# Substitutions in a nanobody designed against an MmcQ/YjbR family protein

The target is an MmcQ/YjbR family DNA-binding protein from Stomatobaculum longum.

Target sequence: MTRQELFVLAQQKYGTAPEYPWQDDNAVLRRKDNEKWYAVVLKVAASKLGLTETGEIELLNVKCDPVLLASLRTQAGYFPAYHMNKEKWLSVCLGAPALDAAIADLLALSYELTGPKKRG

Starting binder, numbered sequentially along the chain: QVQLQESGGGLVEAGGSLRLSCLGSGLTNPNYGQGWFRQAPGKEREFVASIIESRGLINYADSVKGRFTISRDNAKNTVYLQMSSLKPEDTAVYYCAGSPNRDEIVWGQGTQVTVSS

Folding the sequences together gives this model.
Amino acid sequence: MTRQELFVLAQQKYGTAPEYPWQDDNAVLRRKDNEKWYAVVLKVAASKLGLTETGEIELLNVKCDPVLLASLRTQAGYFPAYHMNKEKWLSVCLGAPALDAAIADLLALSYELTGPKKRG
Amino acid sequence: QVQLQESGGGLVEAGGSLRLSCLGSGLTNPNYGQGWFRQAPGKEREFVASIIESRGLINYADSVKGRFTISRDNAKNTVYLQMSSLKPEDTAVYYCAGSPNRDEIVWGQGTQVTVSS
Repeated sequence: MTRQELFVLAQQKYGTAPEYPWQDDNAVLRRKDNEKWYAVVLKVAASKLGLTETGEIELLNVKCDPVLLASLRTQAGYFPAYHMNKEKWLSVCLGAPALDAAIADLLALSYELTGPKKRG
Repeated sequence: QVQLQESGGGLVEAGGSLRLSCLGSGLTNPNYGQGWFRQAPGKEREFVASIIESRGLINYADSVKGRFTISRDNAKNTVYLQMSSLKPEDTAVYYCAGSPNRDEIVWGQGTQVTVSS
């Protein structure tokens, strides 16, 4: 799934467009109702992820169910959340078609998890 | 307070089968993450299988793919791990995991699985 395909999906499902709060290509998808971030798209040098390849890769950061997060961070294409709380967020590689279904599911889950909570 | 409780562990010969069960307050919602982890002596706890039943989202560790099956009985709020083609390397304490508030993992006390050669 490419970043453009992800943004089309987010617009279709949640009516949200990307925001660029750092004035670069790094993007945020934010819920309209409570303004919480439910996805972050980052360009990251492959070397910063411990990869031997040159150039940049794109990561999707999503909030994740704690059991699912613990399961996925051991699988190929997933990383501890880049620049976010690693206990609540997960990074997944964009650009790999094999992860399209997983990314769609993870995006939907992150949207649900960032919804309004009942306190107390 | 109700906690997660595993059952079905025991001693089994290599090539054999066991079914683990887990019941508890952390498993009442099929929309939440539920799963199985294991810990062998001297090793860290490792992922085995996970499910979000309402989304059909199921994951397995590579070491158990094709041999183990996670499932949920919605009527009984019970999560199962069907283990087949068991190997001595599968010997561990198996822990059930749930996320009743989706904020933290709740663990069971564990059930011993021992696979003899």

All structures and binding effects described here are computed predictions, not measurements.

## Trial 1

The CDR3 substitutions p.Ser99Tyr and p.Ile105Leu are together predicted to destabilize the complex. Tyr99 rests against target Asp65 and Pro66 but loses serine's hydrogen bond to Asp65, while Leu105 only grazes target Pro66 and Val67, where isoleucine packed. Either loss could contribute, and the starting binder remains the parent sequence.

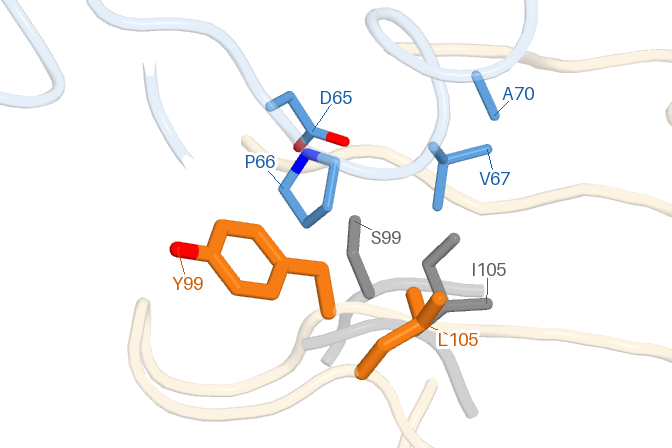
p.Ser99Tyr and p.Ile105Leu near target Asp65, Pro66 and Val67, with old side chains gray, new ones orange and target residues blue. Here and below, any dashes link polar atoms that lie close in one sampled model; only those that persist from model to model count as bonds in the text.

## Trial 2

Combining p.Ser50Gly in CDR2 with p.Ser99Ala is predicted to destabilize the complex greatly. The serines formed hydrogen bonds to target Ser71 and Asp65, respectively. Removing their hydroxyls may cost the binder its anchoring, but the variant has no reliable modelled pose to confirm this.

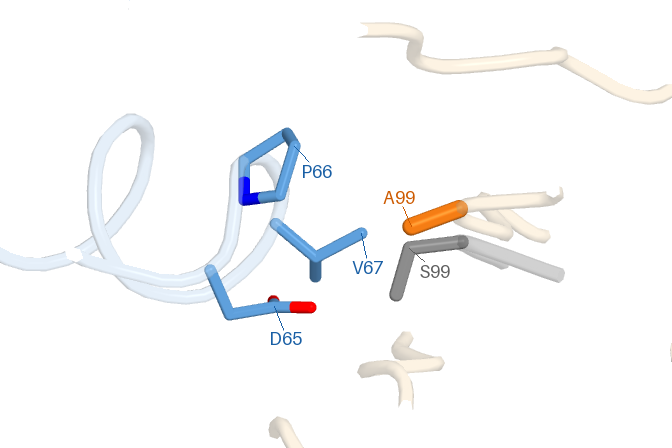
p.Ser99Ala near target Asp65, Pro66 and Val67.

## Trial 3

With p.Arg102Lys and p.Asp103Tyr in CDR3, a large destabilization is predicted. Arg102 formed salt bridges with target Asp65 and Glu112, whereas Lys102 hydrogen-bonds to the backbone of target Leu113. Tyr103 lies against target Lys88 without the former backbone hydrogen bond. The lost polar contacts are a plausible cause, though the two effects cannot be separated.

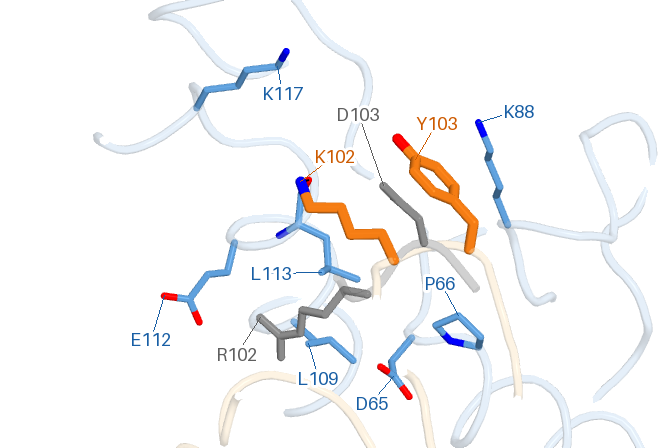
p.Arg102Lys and p.Asp103Tyr with target Asp65, Lys88, Glu112 and Leu113.

## Trial 4

The CDR2 pair p.Arg55His and p.Leu57Pro is predicted to destabilize the complex severely. His55 reduces the salt bridge with target Glu112 to a hydrogen bond and gives up packing on target Ala108 and Leu109. Pro57, like the leucine, makes little contact, but its ring may strain the binder's backbone.

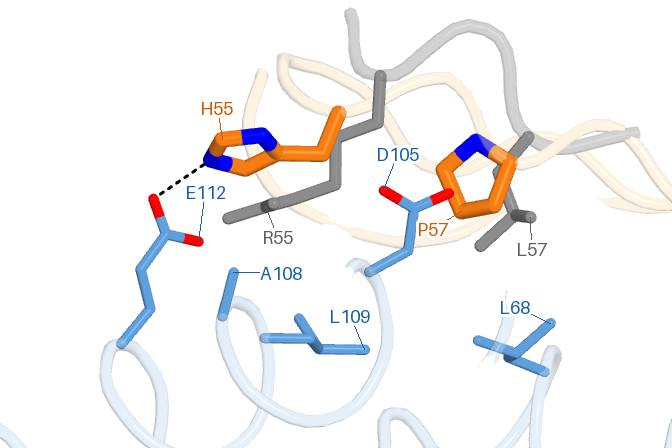
p.Arg55His and p.Leu57Pro with target Asp105, Ala108, Leu109 and Glu112.

## Trial 5

Alone, p.Ile105Ala leaves predicted stability about unchanged, and the parent sequence is kept. Alanine scarcely reaches target Pro66 and Val67, and the binder's Ser50 hydrogen bond and Arg102 salt bridge to target Glu112 disappear. New packing by binder Tyr32 and Ala97 may compensate, so bulk at position 105 appears dispensable.

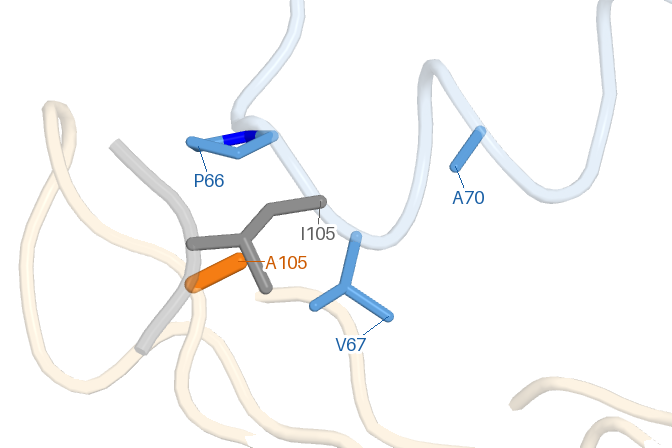
p.Ile105Ala beside target Pro66, Val67 and Ala70.

## Trial 6

The CDR3 substitution p.Asn101Thr is predicted to destabilize the complex greatly. Asn101 has no persistent target contact, and threonine only brushes target Pro66. Nearby, binder Ser99 leaves Pro66 and Arg102 loses target Glu112, but both also happen harmlessly in trial 5. The contacts do not explain the result; asparagine may support the loop's shape.

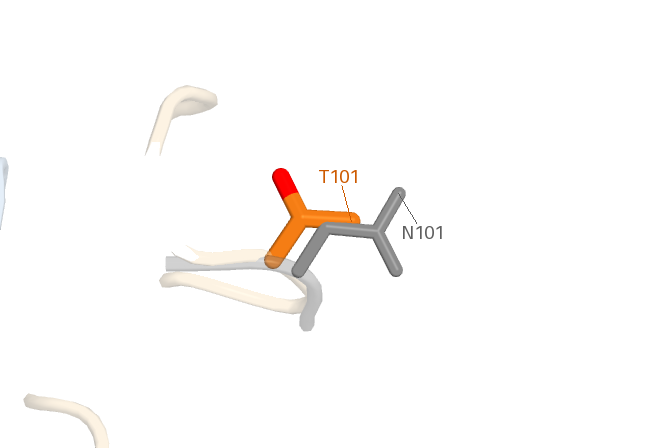
p.Asn101Thr, with no target residue close enough to be drawn.

## Trial 7

Together, p.Gly33Ala in CDR1 and p.Leu57Met are predicted to stabilize the complex. Ala33 keeps the backbone hydrogen bond to target Asp65 and adds packing against Asp65, Val67 and Leu68. Met57 settles on target Asp105, which leucine hardly reached. Closer packing plausibly outweighs the loss of binder Ser99's hydrogen bond to Asp65, and both substitutions enter the parent sequence.

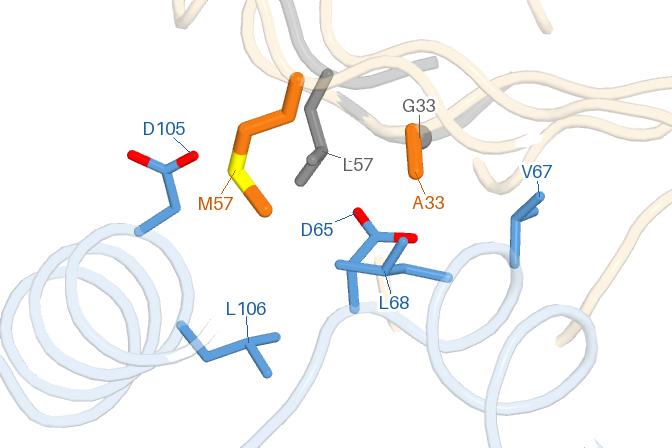
p.Gly33Ala and p.Leu57Met with target Asp65, Val67, Leu68 and Asp105.

## Trial 8

Introducing p.Ala33Leu with p.Ala97Trp in CDR3 is predicted to destabilize the complex severely. Both alanines sit against target Val67 in the parent sequence, and the variant cannot be placed with confidence. The larger side chains probably overfill this space, although either could be responsible.

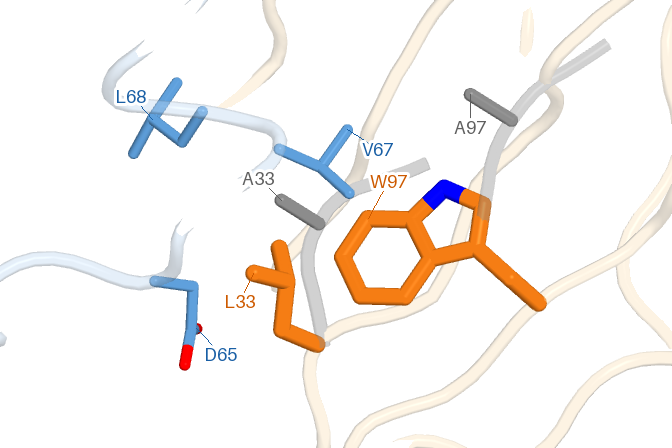
p.Ala33Leu and p.Ala97Trp near target Asp65, Val67 and Leu68.

## Trial 9

Pairing p.Tyr32Leu in CDR1 with p.Arg102Lys is predicted to stabilize the complex, and both are carried forward. Leu32 packs against target Asp65, which tyrosine only skimmed. Lys102 retains just glancing contacts, giving up the salt bridges to target Asp65 and Glu112. Binder Arg55 also leaves Glu112 for target Asp105, while binder Ile52 gains target Leu68.

Improved packing may explain the gain. Arginine is evidently not essential at position 102 here, which casts suspicion on Tyr103 in trial 3, although the backgrounds differ.

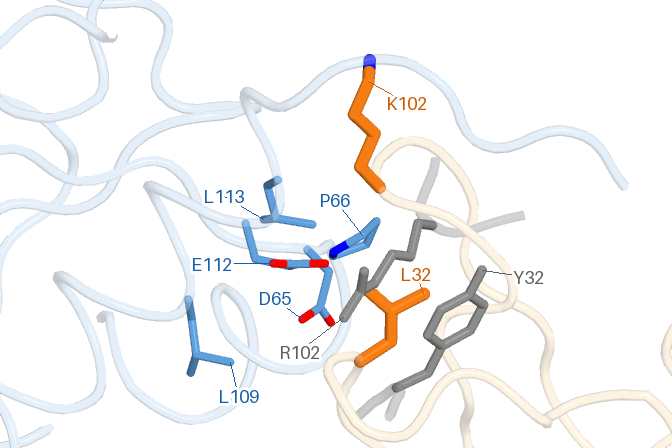
p.Tyr32Leu and p.Arg102Lys with target Asp65, Glu112 and Leu113.

## Trial 10

The single CDR2 substitution p.Ile52Val is predicted to stabilize the complex and joins the parent sequence. Valine preserves the hydrophobic contacts with target Leu68 and Leu109, and binder Arg55 no longer lies near the like-charged target Lys13. The smaller side chain may allow a fit that relieves this repulsion.

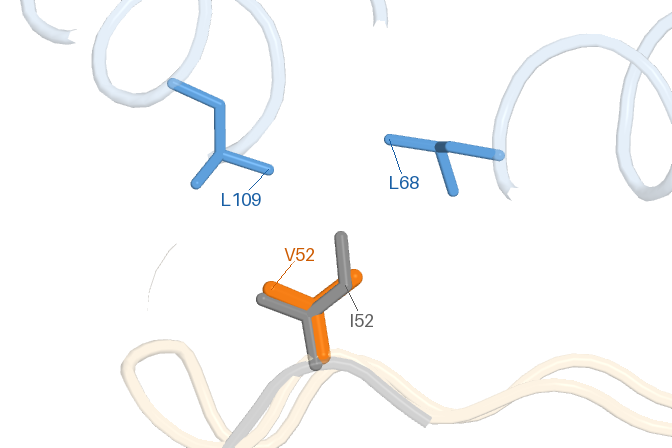
p.Ile52Val beside target Leu68 and Leu109.

## Trial 11

For p.Val52Leu with p.Asp103Tyr, the prediction is a destabilized complex. Leu52 keeps target Leu109 but loses Leu68, and Tyr103 replaces the parent sequence's salt bridge to target Lys88 with packing. Binder Arg55 and Lys102 also approach target Lys13 and Lys36, respectively. Poorer fit and poorer charge pairing may both contribute.

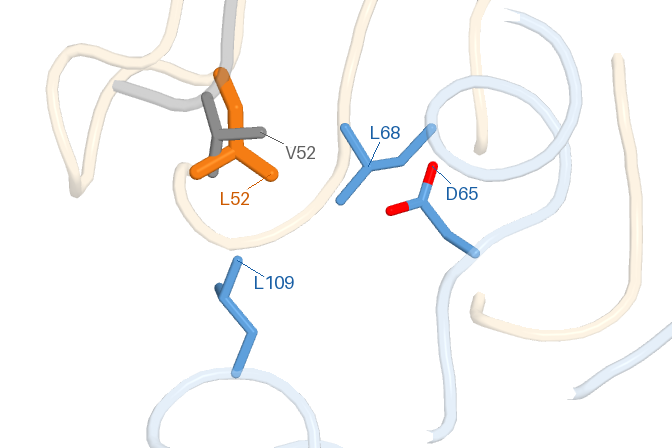
p.Val52Leu with target Asp65, Leu68 and Leu109.

## Trial 12

Making p.Val52Trp together with p.Gly98Leu in CDR3 is predicted to destabilize the complex. Trp52 spans target Leu68, Asp105 and Leu109, while position 98 stays at the fringe of target Val67. However, binder Phe47, Arg55 and Met57 lose their packing on target Gln75, Leu109 and Leu106, respectively, suggesting that the added bulk displaces other contacts.

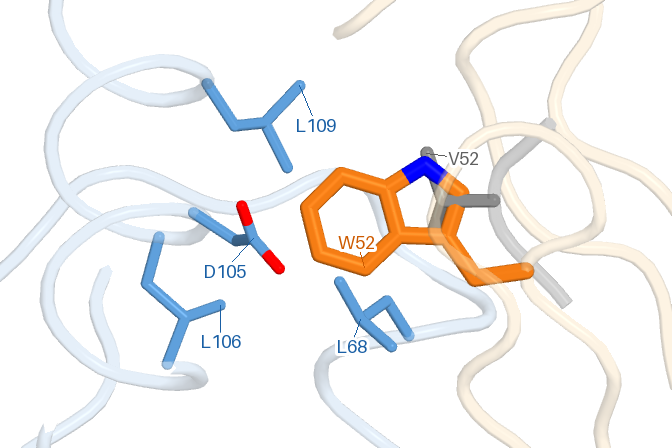
p.Val52Trp with target Leu68, Asp105, Leu106 and Leu109.

## Trial 13

The combination of p.Ala33Asp and p.Ser99Ala is predicted to destabilize the complex greatly. No dependable pose emerges, so the explanation rests on the parent sequence, where Ser99 hydrogen-bonds to target Asp65 and the Val67 backbone. Alanine removes that hydroxyl, while Asp33 would put a negative charge beside target Asp65 and the hydrophobic Val67 and Leu68.

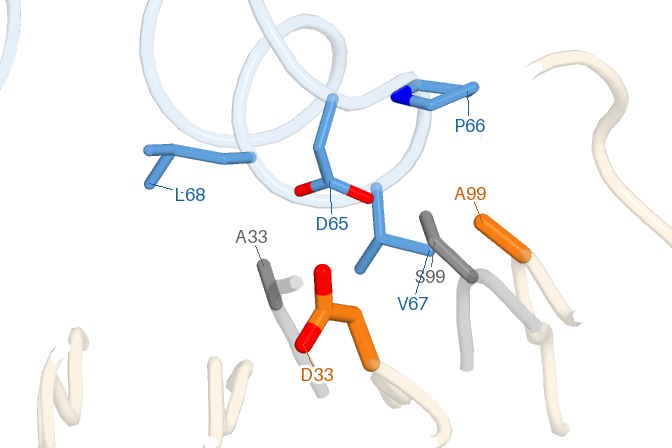
p.Ala33Asp and p.Ser99Ala near target Asp65, Val67 and Leu68.

## Trial 14

On its own, p.Arg55Ser is predicted to destabilize the complex. Serine still touches target Asp105 but loses arginine's salt bridge to it and the packing on target Leu109. Position 55 appears to benefit from both length and positive charge, consistent with trial 4.

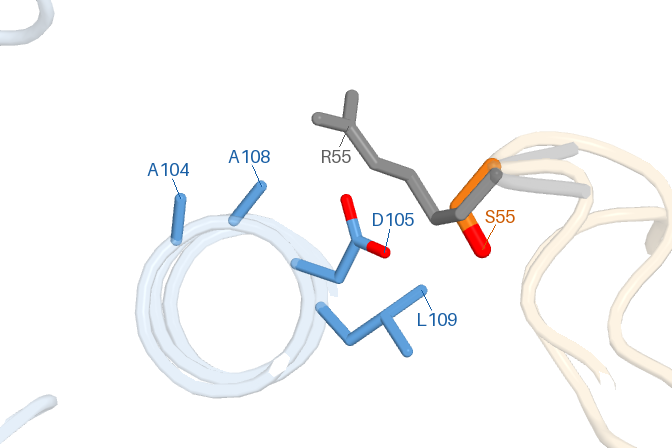
p.Arg55Ser beside target Asp105, Ala108 and Leu109.

## Trial 15

With p.Asn31Asp in CDR1 and p.Asp103Asn, predicted stability is essentially unchanged, and neither is adopted. Asp31 gains packing on target Leu109 but lies near the like-charged target Glu112. Asn103 holds target Lys88 through a hydrogen bond instead of a salt bridge, so a neutral polar partner may suffice.

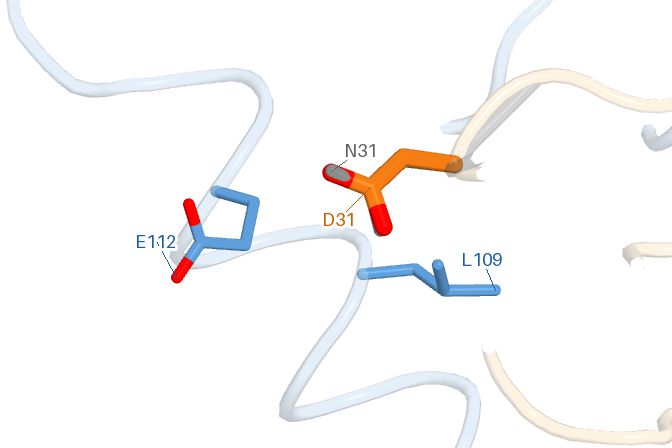
p.Asn31Asp beside target Leu109 and Glu112.

## Trial 16

Together, p.Leu32Ala and p.Asp103Met are predicted to destabilize the complex. Ala32 withdraws almost entirely from target Asp65, and Met103 cannot form the salt bridge to target Lys88. Binder Ser99 also loses its hydrogen bond to the target Val67 backbone. Either substitution could account for the decline.

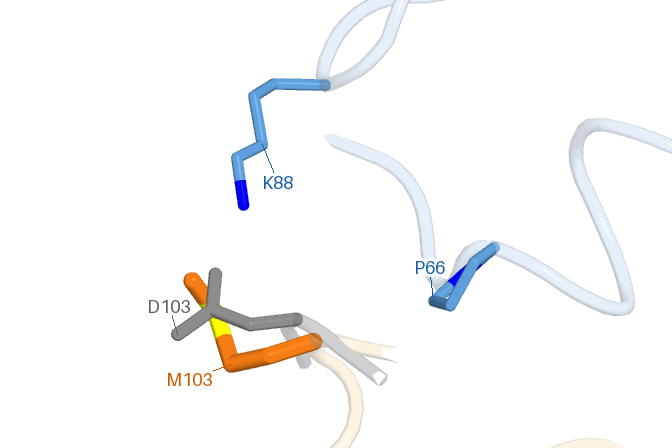
p.Asp103Met near target Pro66 and Lys88.

## Final design

The best design is the parent sequence from trial 10, carrying p.Tyr32Leu, p.Gly33Ala, p.Ile52Val, p.Leu57Met and p.Arg102Lys. Its interface is modelled with confidence, and its complex is predicted to be far more stable than the starting one.

Final binder: QVQLQESGGGLVEAGGSLRLSCLGSGLTNPNLAQGWFRQAPGKEREFVASIVESRGMINYADSVKGRFTISRDNAKNTVYLQMSSLKPEDTAVYYCAGSPNKDEIVWGQGTQVTVSS

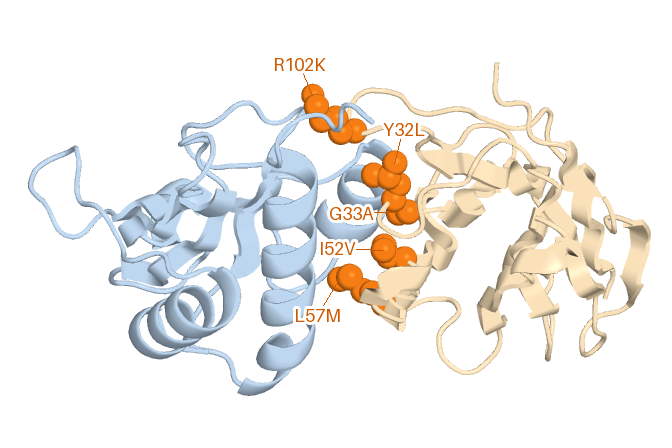
The final complex, with the target pale blue, the binder pale orange and side chains that differ from the start as orange spheres.

## What the predictions favor

Around target Asp65, Val67 and Leu68, the predictions favor compact binder side chains: alanine at 33 and 97, and a hydrogen-bonding serine at 99, with Leu32 packed alongside. Against the helix bearing target Asp105, Leu106 and Leu109, they favor a small hydrophobic valine at 52, a long, positive arginine at 55 and a flexible methionine at 57. Target Lys88 appears to prefer aspartate or asparagine at binder position 103.

Binder Phe37, Phe47, Ser50, Asn59 and Tyr60 complete the interface along target Ala70 to Gln75, though none is tested alone. Position 105 tolerates alanine, and salt bridges to target Glu112 are not required.

The clearest changes to avoid are shortening Arg55 to serine and replacing Asn101 with threonine. Paired substitutions also argue, less directly, against bulk at 33, 52 or 97, negative charge at 33, proline at 57, loss of Ser99 and hydrophobic side chains at 103.